Tuning a nanobody against a nitrile hydratase accessory protein

The target is a nitrile hydratase accessory protein from a Gammaproteobacteria bacterium, possibly just one domain of it.

Target sequence: MVSTNTSISKFFRNGKEPVFAAPWEAHAFALTVKLYEQGLFSWVEWSNSLGEAIATNAEAPYYESWLEALESLVLEKGVIEAQELMLGIASLKSNH

Starting nanobody: EVQLVESGGGLVQAGGSLRLSCVASGIDLEGDITAWYRQPPGNERDWVATILDDLALYADSVKGRFTVSRDNAKNTLYLQMNSLEPEDTATYYCWDEDNQIWGQGTLVTVSS

Modelled complex:
Amino acid sequence: MVSTNTSISKFFRNGKEPVFAAPWEAHAFALTVKLYEQGLFSWVEWSNSLGEAIATNAEAPYYESWLEALESLVLEKGVIEAQELMLGIASLKSNH
Amino acid sequence: EVQLVESGGGLVQAGGSLRLSCVASGIDLEGDITAWYRQPPGNERDWVATILDDLALYADSVKGRFTVSRDNAKNTLYLQMNSLEPEDTATYYCWDEDNQIWGQGTLVTVSS
């Protein structure tokens, strides 16, 4: 990852730039940042959603929990355009 | 009506550089999640880089060598490729996630 120098560093796990094992992980990360910057959810809402997803299945890979957290939050907020973008990520995940 | 058109591919020696362009028409790239992928001969399409505003993300294999950027006024996505290696040989595609469309691809061949 080439470095970033804005508020997005708060999305880094333990202050480390993310390492993505598959393209859908990078796009899920980018979508989360996009929706946060658009004001769809607050940092506290994101942090709680991610924490709940991790607690629900502590053995899941990190970005699987991340995707679940984002899906839950997008669905709760009821923004159809964001839900459609989520389907695009799910398709990318399942078709490779 | 809606399309992404890549250009700038060609034959280059190892260690060389190329700059790829992807011009969008029928859609506006500003604010979209846009990306470069590549398909090496006989292989699956691999992710290269993604850009959203100031956020740029890279596959490990290209970090430090490739730079993704976008010029919103020209509605164009760029990939600057430096220190090219033969394993970078591929057809390069641009992708707009928000509109879920692919370009037609531009071939990059890196000779040893």
């Amino acid at each position: 990852m080439v470095s970033t120098n804005t508020s997005i560093s708060k999305f880094f796990r333990n202050g480390k730039e993310p390492v993505f094992a598959a393209p859908w992980e990078a796009h899920a990360f980018a979508l989360t940042v996009k929706l946060y910057e658009q004001g769809l959810f607050s940092w506290v809402e994101w942090s709680n959603s991610l924490g709940e997803a991790i607690a629900t299945n502590a053995e899941a890979p990190y970005y699987e929990s991340w995707l679940e957290a984002l899906e839950s939050l997008v669905l709760e907020k009821g923004v159809i355009e964001a839900q459609e973008l989520m389907l695009g990520i799910a398709s990318l995940k399942s078709n490779h | 009506e809606v399309q992404l058109v890549e250009s700038g591919g060609g034959l280059v020696q190892a260690g060389g550089s190329l700059r790829l362009s992807c011009v969008a028409s029928g859609i506006d790239l500003e604010g979209d999640i846009t990306a470069w992928y590549r398909q090496p001969p006989g292989n699956e399409r691999d992710w290269v880089a993604t850009i959203l505003d100031d956020l740029a993300l890279y596959a490990d294999s290209v970090k430090g060598r490739f730079t993704v950027s976008r010029d919103n006024a020209k509605n164009t996505l760029y990939l600057q490729m430096n220190s090219l290696e033969p394993e970078d040989t591929a057809t390069y595609y641009c992708w707009d996630e928000d509109n879920q469309i692919w370009g037609q691809g531009t071939l990059v061949t890196v000779s040893s």

Numbering runs sequentially along each chain rather than by an antibody scheme. Each effect described here comes from a computed assessment of a modelled interface, so neither structures nor outcomes are measured.

The nanobody sits mainly against a target helix. From CDR1, Ile33 rests on target Ala30, Leu31 and Lys34. From CDR2, Leu52, Leu55 and Leu57 cover a stretch including target Ala26, Phe29 and Val33, while framework Tyr37 and Trp47 meet target Pro23. The binder's Thr50 and Glu97 hydrogen-bond to target His27, and its Asp98 forms a salt bridge with target Lys34. Each mutant is built on and compared with the baseline, the best design so far.

Mutant 1. The replacements are glycine 31 to tryptophan, leucine 55 to phenylalanine and leucine 57 to phenylalanine. Gly31 makes a backbone hydrogen bond to target Lys34, and the leucines share target Phe29. The combination is predicted to weaken binding. No reliable pose emerges; three added aromatic side chains may be too bulky.

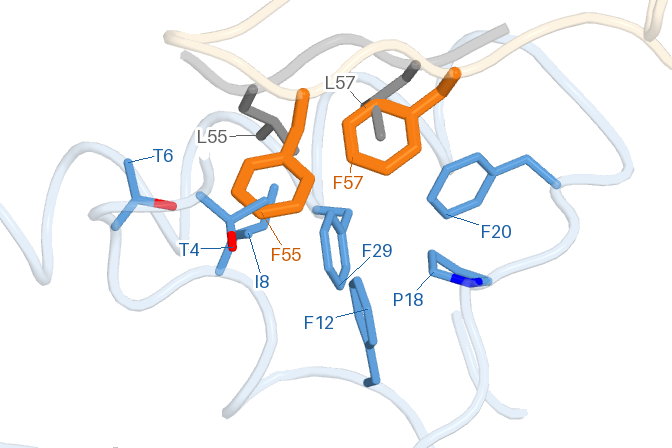
Leucines 55 and 57 to phenylalanine near target Ile8, Phe20 and Phe29, with old side chains gray, new ones orange and target residues blue. Here and below, any dashes link polar atoms that lie close in one sampled model; the discussion ignores those that don't recur across predictions.

Mutant 2. This combines aspartate 32 to tyrosine, isoleucine 33 to proline and aspartate 54 to glutamine. Ile33 lies against target Ala30, Leu31 and Lys34, while the aspartates only graze the target. Binding is predicted to weaken greatly, and the binder's placement becomes uncertain. Proline could distort CDR1 and give up isoleucine's hydrophobic contact, though it is not tested alone.

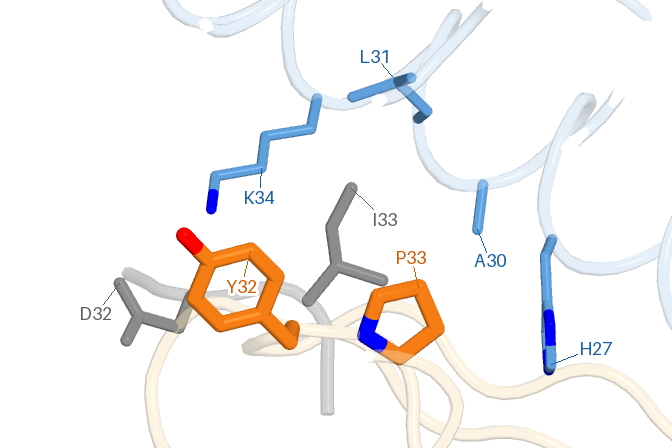
Isoleucine 33 to proline and aspartate 32 to tyrosine, by target Ala30, Leu31 and Lys34.

Mutant 3. The sole replacement is leucine 52 to arginine, at a CDR2 position touching target Val33 and Lys34. It is predicted to weaken binding sharply. The model finds no dependable pose, plausibly because a long, positive side chain is crowded here and repelled by the lysine.

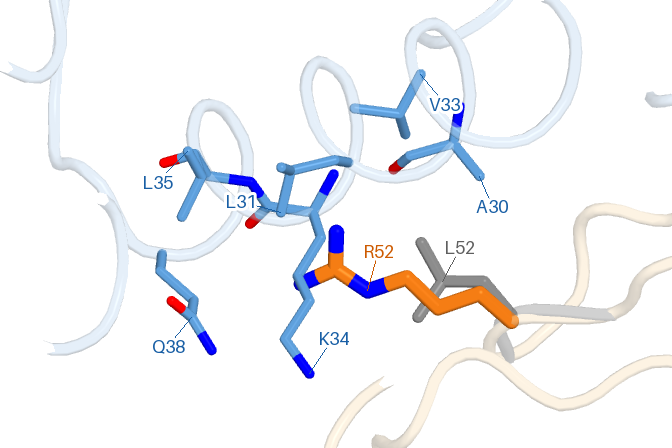
Leucine 52 to arginine, overlaid on the baseline pose near target Val33 and Lys34.

Mutant 4. Two CDR2 neighbours change, aspartate 53 to asparagine and aspartate 54 to glutamate. Asp53 sits near the like-charged target Glu37, and Asp54 brushes target Thr4. The pair is predicted to strengthen binding and enters the baseline. Asn53 lightly touches target Glu37, while Glu54 has no lasting contact. Relief of charge repulsion is the likely reason, although the two effects are not separated.

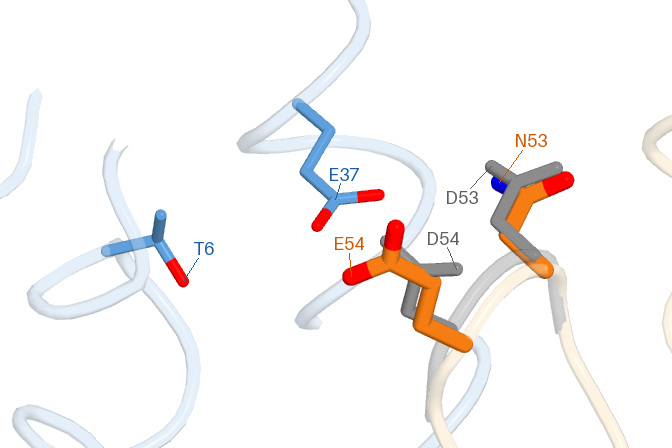
Aspartate 53 to asparagine and aspartate 54 to glutamate, with target Thr6 and Glu37.

Mutant 5. Leucine 52 to arginine returns, with aspartate 98 to serine and glutamine 100 to leucine. Leu52 and Asp98 both engage target Lys34, and Gln100 skims target Gly88. The prediction is much weaker binding, without a trustworthy pose. Arg52 could account for this alone, so little is learned about its companions.

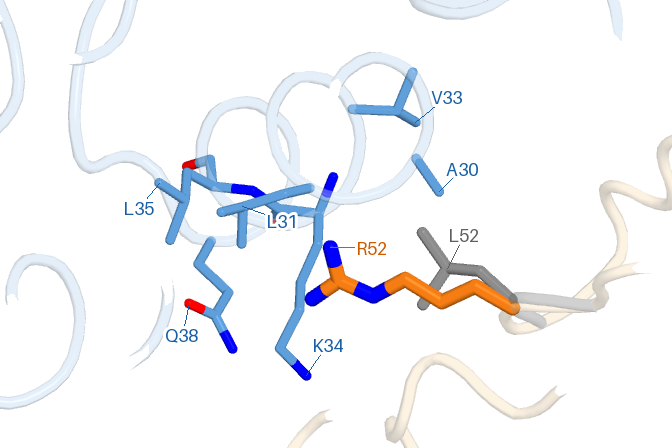
Leucine 52 to arginine, superimposed on the baseline pose beside target Val33 and Lys34.

Mutant 6. Next come leucine 55 to tyrosine, alanine 56 to threonine and glutamate 97 to asparagine. Leu55 nestles among target Ile8, Phe29, Ala30 and Val33, Ala56 has no regular partner, and Glu97 meets target His27 and Ile89. Together they are predicted to weaken binding substantially. The pose is unresolved; one possibility is that tyrosine is too large and polar for leucine's niche.

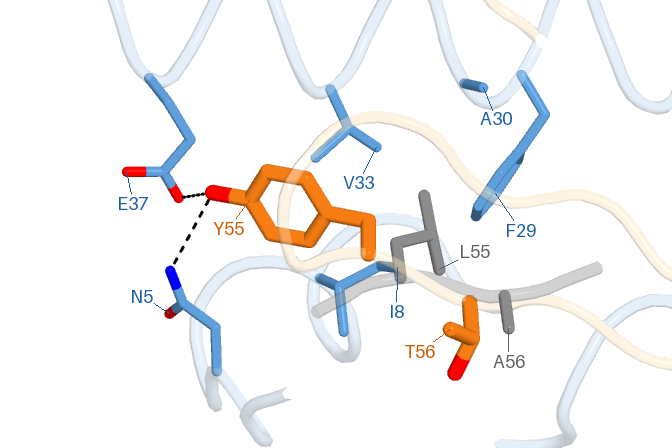
Leucine 55 to tyrosine and alanine 56 to threonine, near target Ile8, Phe29 and Val33.

Mutant 7. CDR1 receives aspartate 32 to tryptophan, isoleucine 33 to histidine and alanine 35 to lysine. Ile33 supplies the real contact, with Asp32 just reaching target Lys34 and Ala35 just reaching target His27. Predicted binding weakens severely, and no convincing complex forms. Polar side chains at 33 and 35 may be costly to bury against the helix.

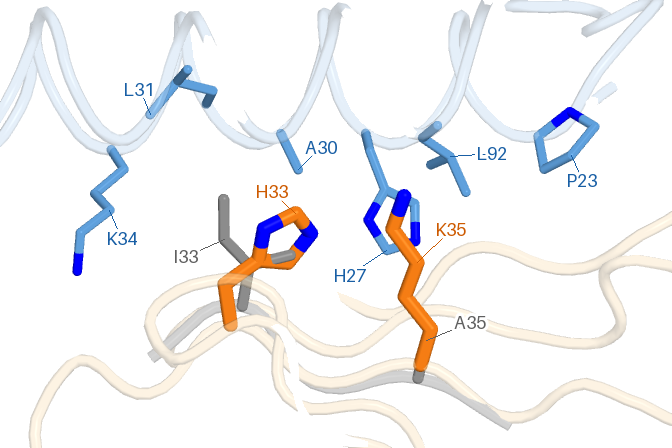
Isoleucine 33 to histidine and alanine 35 to lysine, laid onto the baseline pose by target His27, Ala30 and Leu31.

Mutant 8. The replacements are glycine 31 to glutamine and threonine 50 to tryptophan. Gly31 hydrogen-bonds through its backbone to target Lys34, and Thr50 bonds to target His27. This is predicted to weaken binding markedly. With no settled pose to inspect, a reasonable guess is that tryptophan overfills the space beside the histidine.

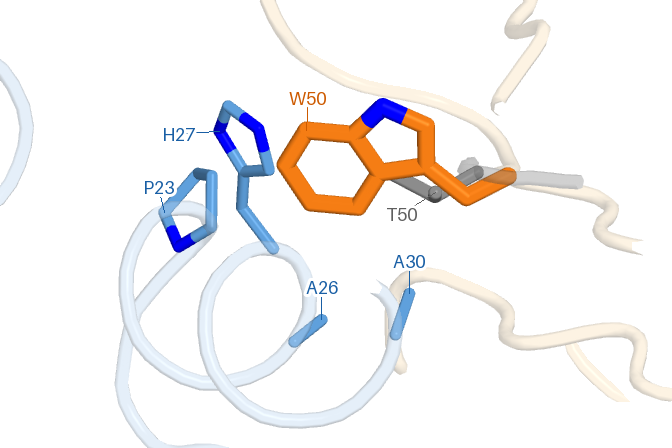
Threonine 50 to tryptophan, among target Pro23, Ala26, His27 and Ala30.

Mutant 9. CDR3 takes glutamate 97 to histidine and aspartate 98 to tryptophan. Glu97 contacts target His27 and Ile89, while Asp98 pairs with target Lys34 and leans on target Leu85. A large weakening of binding is predicted. The pose is doubtful, and loss of the salt bridge may contribute.

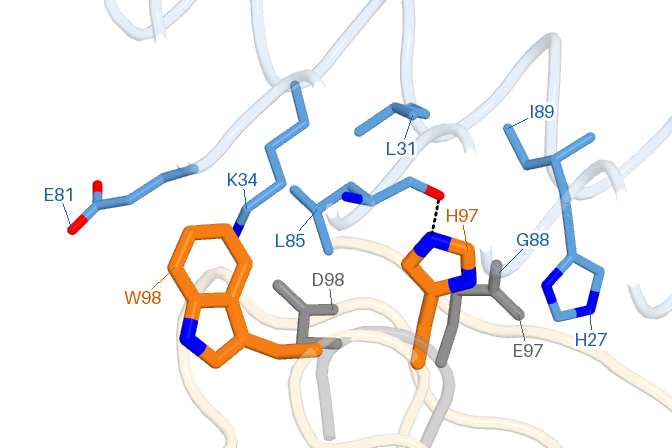
Glutamate 97 to histidine and aspartate 98 to tryptophan, near target His27, Lys34 and Leu85.

Mutant 10. This joins threonine 50 to asparagine, leucine 52 to glycine and aspartate 98 to methionine. The old residues engage target His27, Val33 and Lys34, respectively. Binding is predicted to be far weaker. The binder cannot be placed with confidence, and disturbing a hydrogen bond, a hydrophobic contact and a salt bridge together obscures the cause.

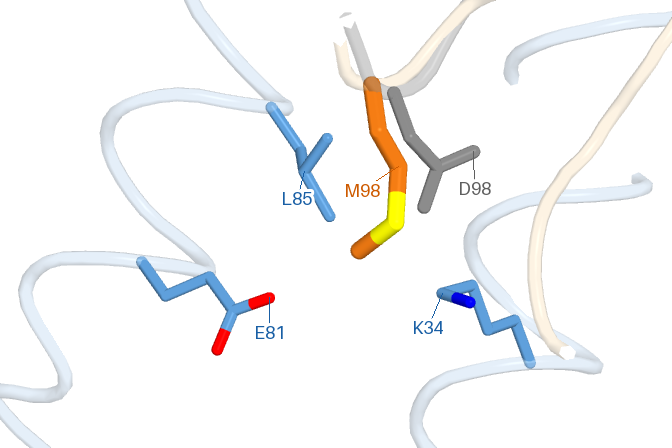
Aspartate 98 to methionine, overlaid on the baseline pose with target Lys34, Glu81 and Leu85.

Mutant 11. The only replacement is glutamate 97 to leucine, at the residue that hydrogen-bonds to target His27 and rests against target Ile89. It is predicted to strengthen binding and is carried forward. Leu97 gives up the hydrogen bond but keeps the isoleucine contact, and the binder's Trp95 now meets target His27 and Leu92. This largely nonpolar patch apparently prefers a hydrocarbon to a charge.

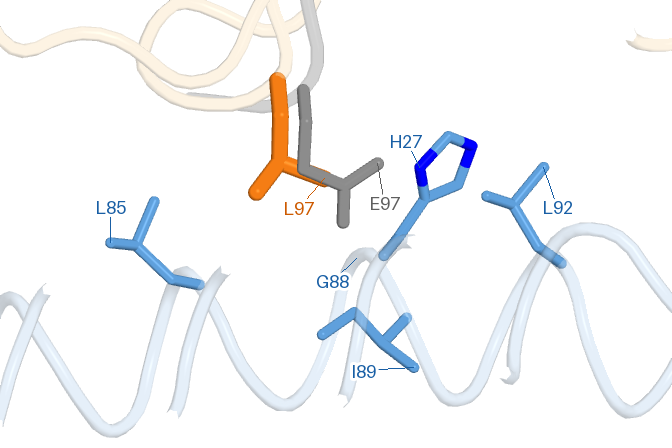
Glutamate 97 to leucine, with target His27, Leu85, Ile89 and Leu92.

Mutant 12. Here the replacements are aspartate 28 to threonine in CDR1 and asparagine 99 to histidine in CDR3, where neither residue holds a contact. Predicted binding is essentially unchanged, and the baseline stays. The new side chains also remain clear of the target, which probably explains the indifference.

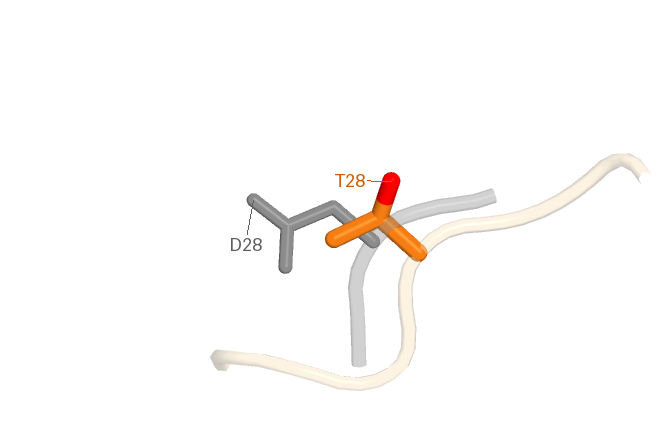
Aspartate 28 to threonine, with no target residue near enough to draw.

Mutant 13. This mutant carries glycine 31 to valine, aspartate 32 to tyrosine and threonine 50 to asparagine. The first two positions adjoin target Lys34, and Thr50 bonds to target His27. The set is predicted to weaken binding heavily, leaving no credible pose. Branched valine may strain the loop, or asparagine may miss threonine's hydrogen-bond geometry.

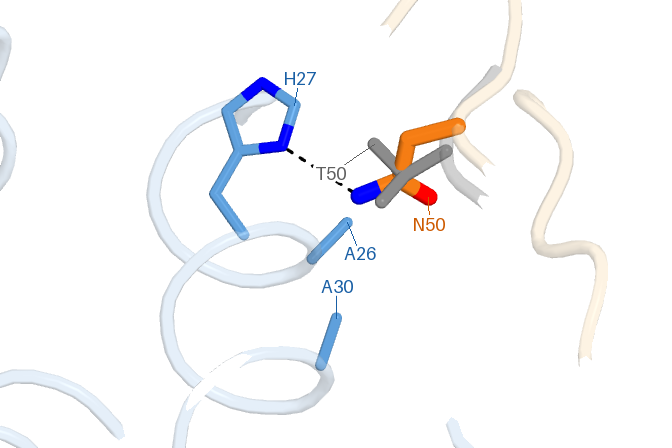
Threonine 50 to asparagine, beside target Ala26, His27 and Ala30.

Mutant 14. The replacements are glycine 31 to asparagine, leucine 52 to alanine and leucine 97 to phenylalanine. Gly31 bonds to target Lys34, Leu52 touches target Val33 and Lys34, and Leu97 meets target Ile89. They are predicted to strengthen binding greatly, and all join the baseline. Asn31 keeps the backbone bond, Ala52 drops out of contact, and Phe97 spreads across target His27, Leu85, Gly88 and Ile89. The binder's Tyr37 trades a hydrogen bond to target His27 for packing against it. The ring's broader coverage is an attractive explanation, but no mutant isolates it.

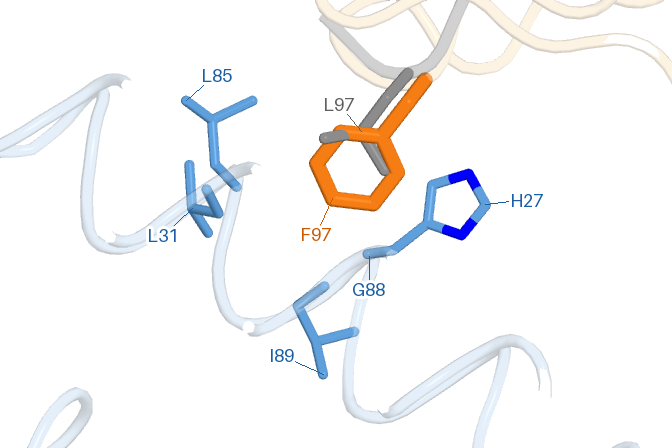
Leucine 97 to phenylalanine, amid target His27, Leu85, Gly88 and Ile89.

Mutant 15. This combines alanine 35 to phenylalanine, phenylalanine 97 to glycine and aspartate 98 to phenylalanine. Ala35 grazes target His27, Phe97 covers the patch around target Ile89, and Asp98 pairs with target Lys34. Binding is predicted to weaken drastically. No firm pose remains, perhaps because CDR3 loses both its ring contact and its salt bridge.

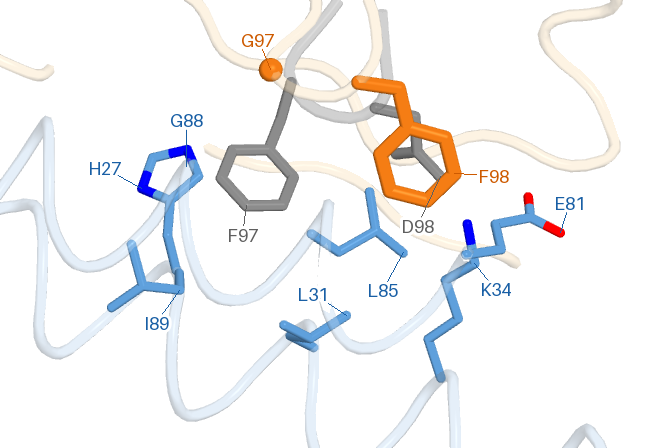
Aspartate 98 to phenylalanine and phenylalanine 97 to glycine, set on the baseline pose near target Lys34, Leu85 and Ile89.

Mutant 16. CDR2 receives glutamate 54 to glutamine and leucine 57 to phenylalanine. Glu54 brushes target Ser3, and Leu57 sits against target Phe20, Ala26 and Phe29. The pair is predicted to weaken binding considerably. Gln54 stays peripheral and Phe57 additionally reaches target Pro18, but the binder's Ile33, Tyr37 and Leu55 lose contact with target Lys34, His27 and Ala30, respectively. The larger ring may prop the surfaces apart.

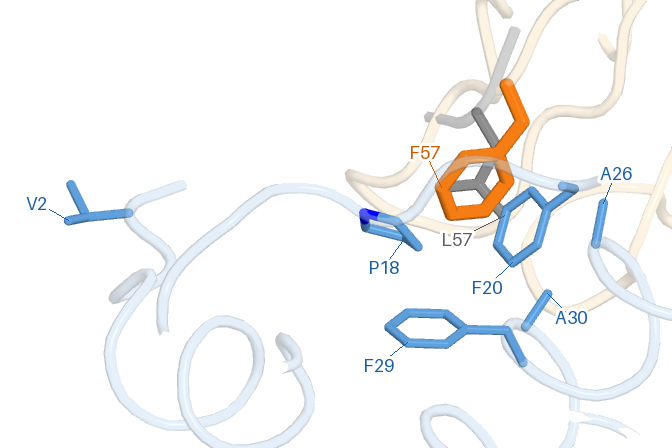
Leucine 57 to phenylalanine, by target Pro18, Phe20, Ala26 and Phe29.

Mutant 17. The replacements are alanine 35 to leucine, leucine 55 to glycine and tyrosine 58 to alanine. Ala35 skims target His27, Leu55 fills the niche by target Ile8 and Phe29, and Tyr58 touches target Met1. Much weaker binding is predicted, and the binder shifts. Leu35 reaches target Ala30 and the binder's Asp32 gains a salt bridge to target Lys34, but Gly55 and Ala58 offer almost nothing. Asn31 loses its backbone bond, and Ile33 and Trp47 lose some packing. Emptying the niche probably contributes.

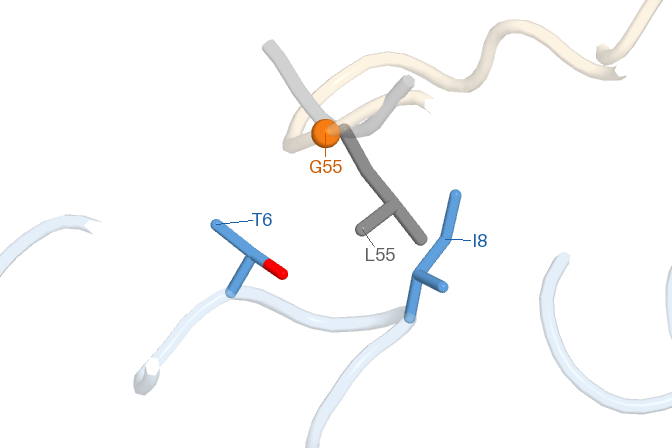
Leucine 55 to glycine near target Thr6 and Ile8, with the old binder laid onto the new pose.

Mutant 18. A single replacement, tyrosine 58 to lysine, alters the residue touching target Met1. It is predicted to leave binding about the same and is not kept. Lys58 preserves the contact, suggesting that this edge does not require a ring.

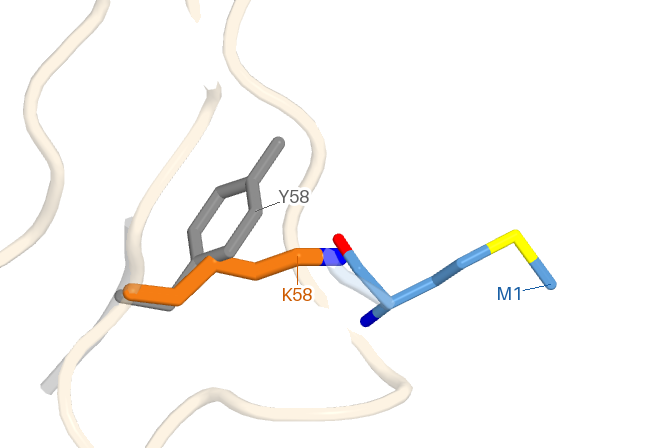
Tyrosine 58 to lysine, next to target Met1.

Mutant 19. This pairs alanine 56 to lysine with leucine 57 to tyrosine. Ala56 now shares a backbone hydrogen bond with target Val2, and Leu57 contacts target Phe20, Ala26 and Phe29. The mutant is predicted to weaken binding greatly. The backbone bond disappears, Tyr57 keeps the phenylalanines but loses target Ala26, and the binder's Asp98 slips off target Leu85. A ring at 57 may again fit poorly, though Lys56 could share the blame.

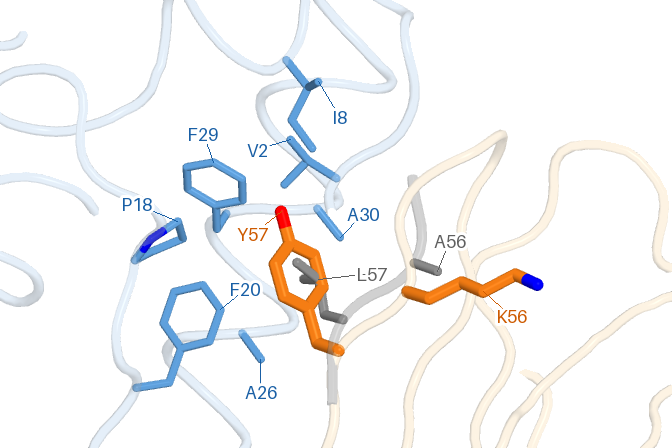
Leucine 57 to tyrosine and alanine 56 to lysine, near target Val2, Phe20, Ala26 and Phe29.

The best design is mutant 14, which carries Asn31, Ala52, Asn53, Glu54 and Phe97. It is predicted to bind far more strongly than the starting nanobody, with a confidently modelled interface in which Asn53 hydrogen-bonds to target Glu37.

Final nanobody: EVQLVESGGGLVQAGGSLRLSCVASGIDLENDITAWYRQPPGNERDWVATIANELALYADSVKGRFTVSRDNAKNTLYLQMNSLEPEDTATYYCWDFDNQIWGQGTLVTVSS

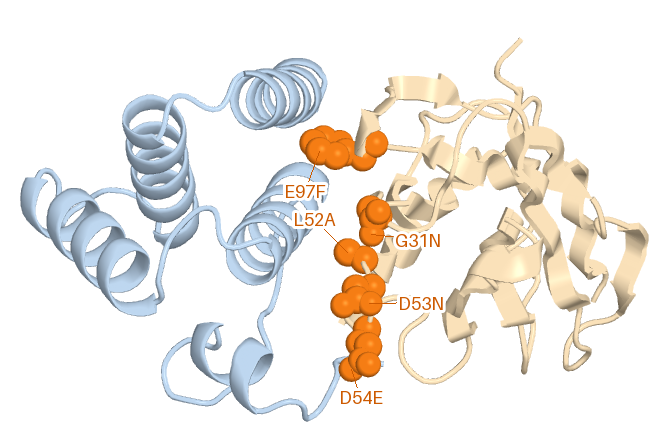
The final complex, target pale blue and binder pale orange, with side chains that differ from the start as orange spheres.

The predictions favor a binder that covers this target's helical face with well-fitted nonpolar side chains. Position 97 prefers a hydrophobic residue: leucine helps alone, and phenylalanine, in the best design, spans target His27, Leu85, Gly88 and Ile89. Position 53 appears best neutral and polar opposite target Glu37. Ile33, Leu55 and Leu57 provide aliphatic packing, supported by the aromatic Tyr37, Trp47 and Trp95, while Thr50 bonds to target His27 and Asp98 pairs with target Lys34. Position 31 keeps its backbone bond as glycine or asparagine, position 52 can be as small as alanine, and positions 28, 58 and 99 tolerate the replacements tried.

The clearest thing to avoid is arginine at 52. The predictions also disfavor every mutant that enlarges Ala35, puts a ring at 55 or 57, or replaces Ile33, Thr50 or Asp98, although those cautions all rest on combined replacements.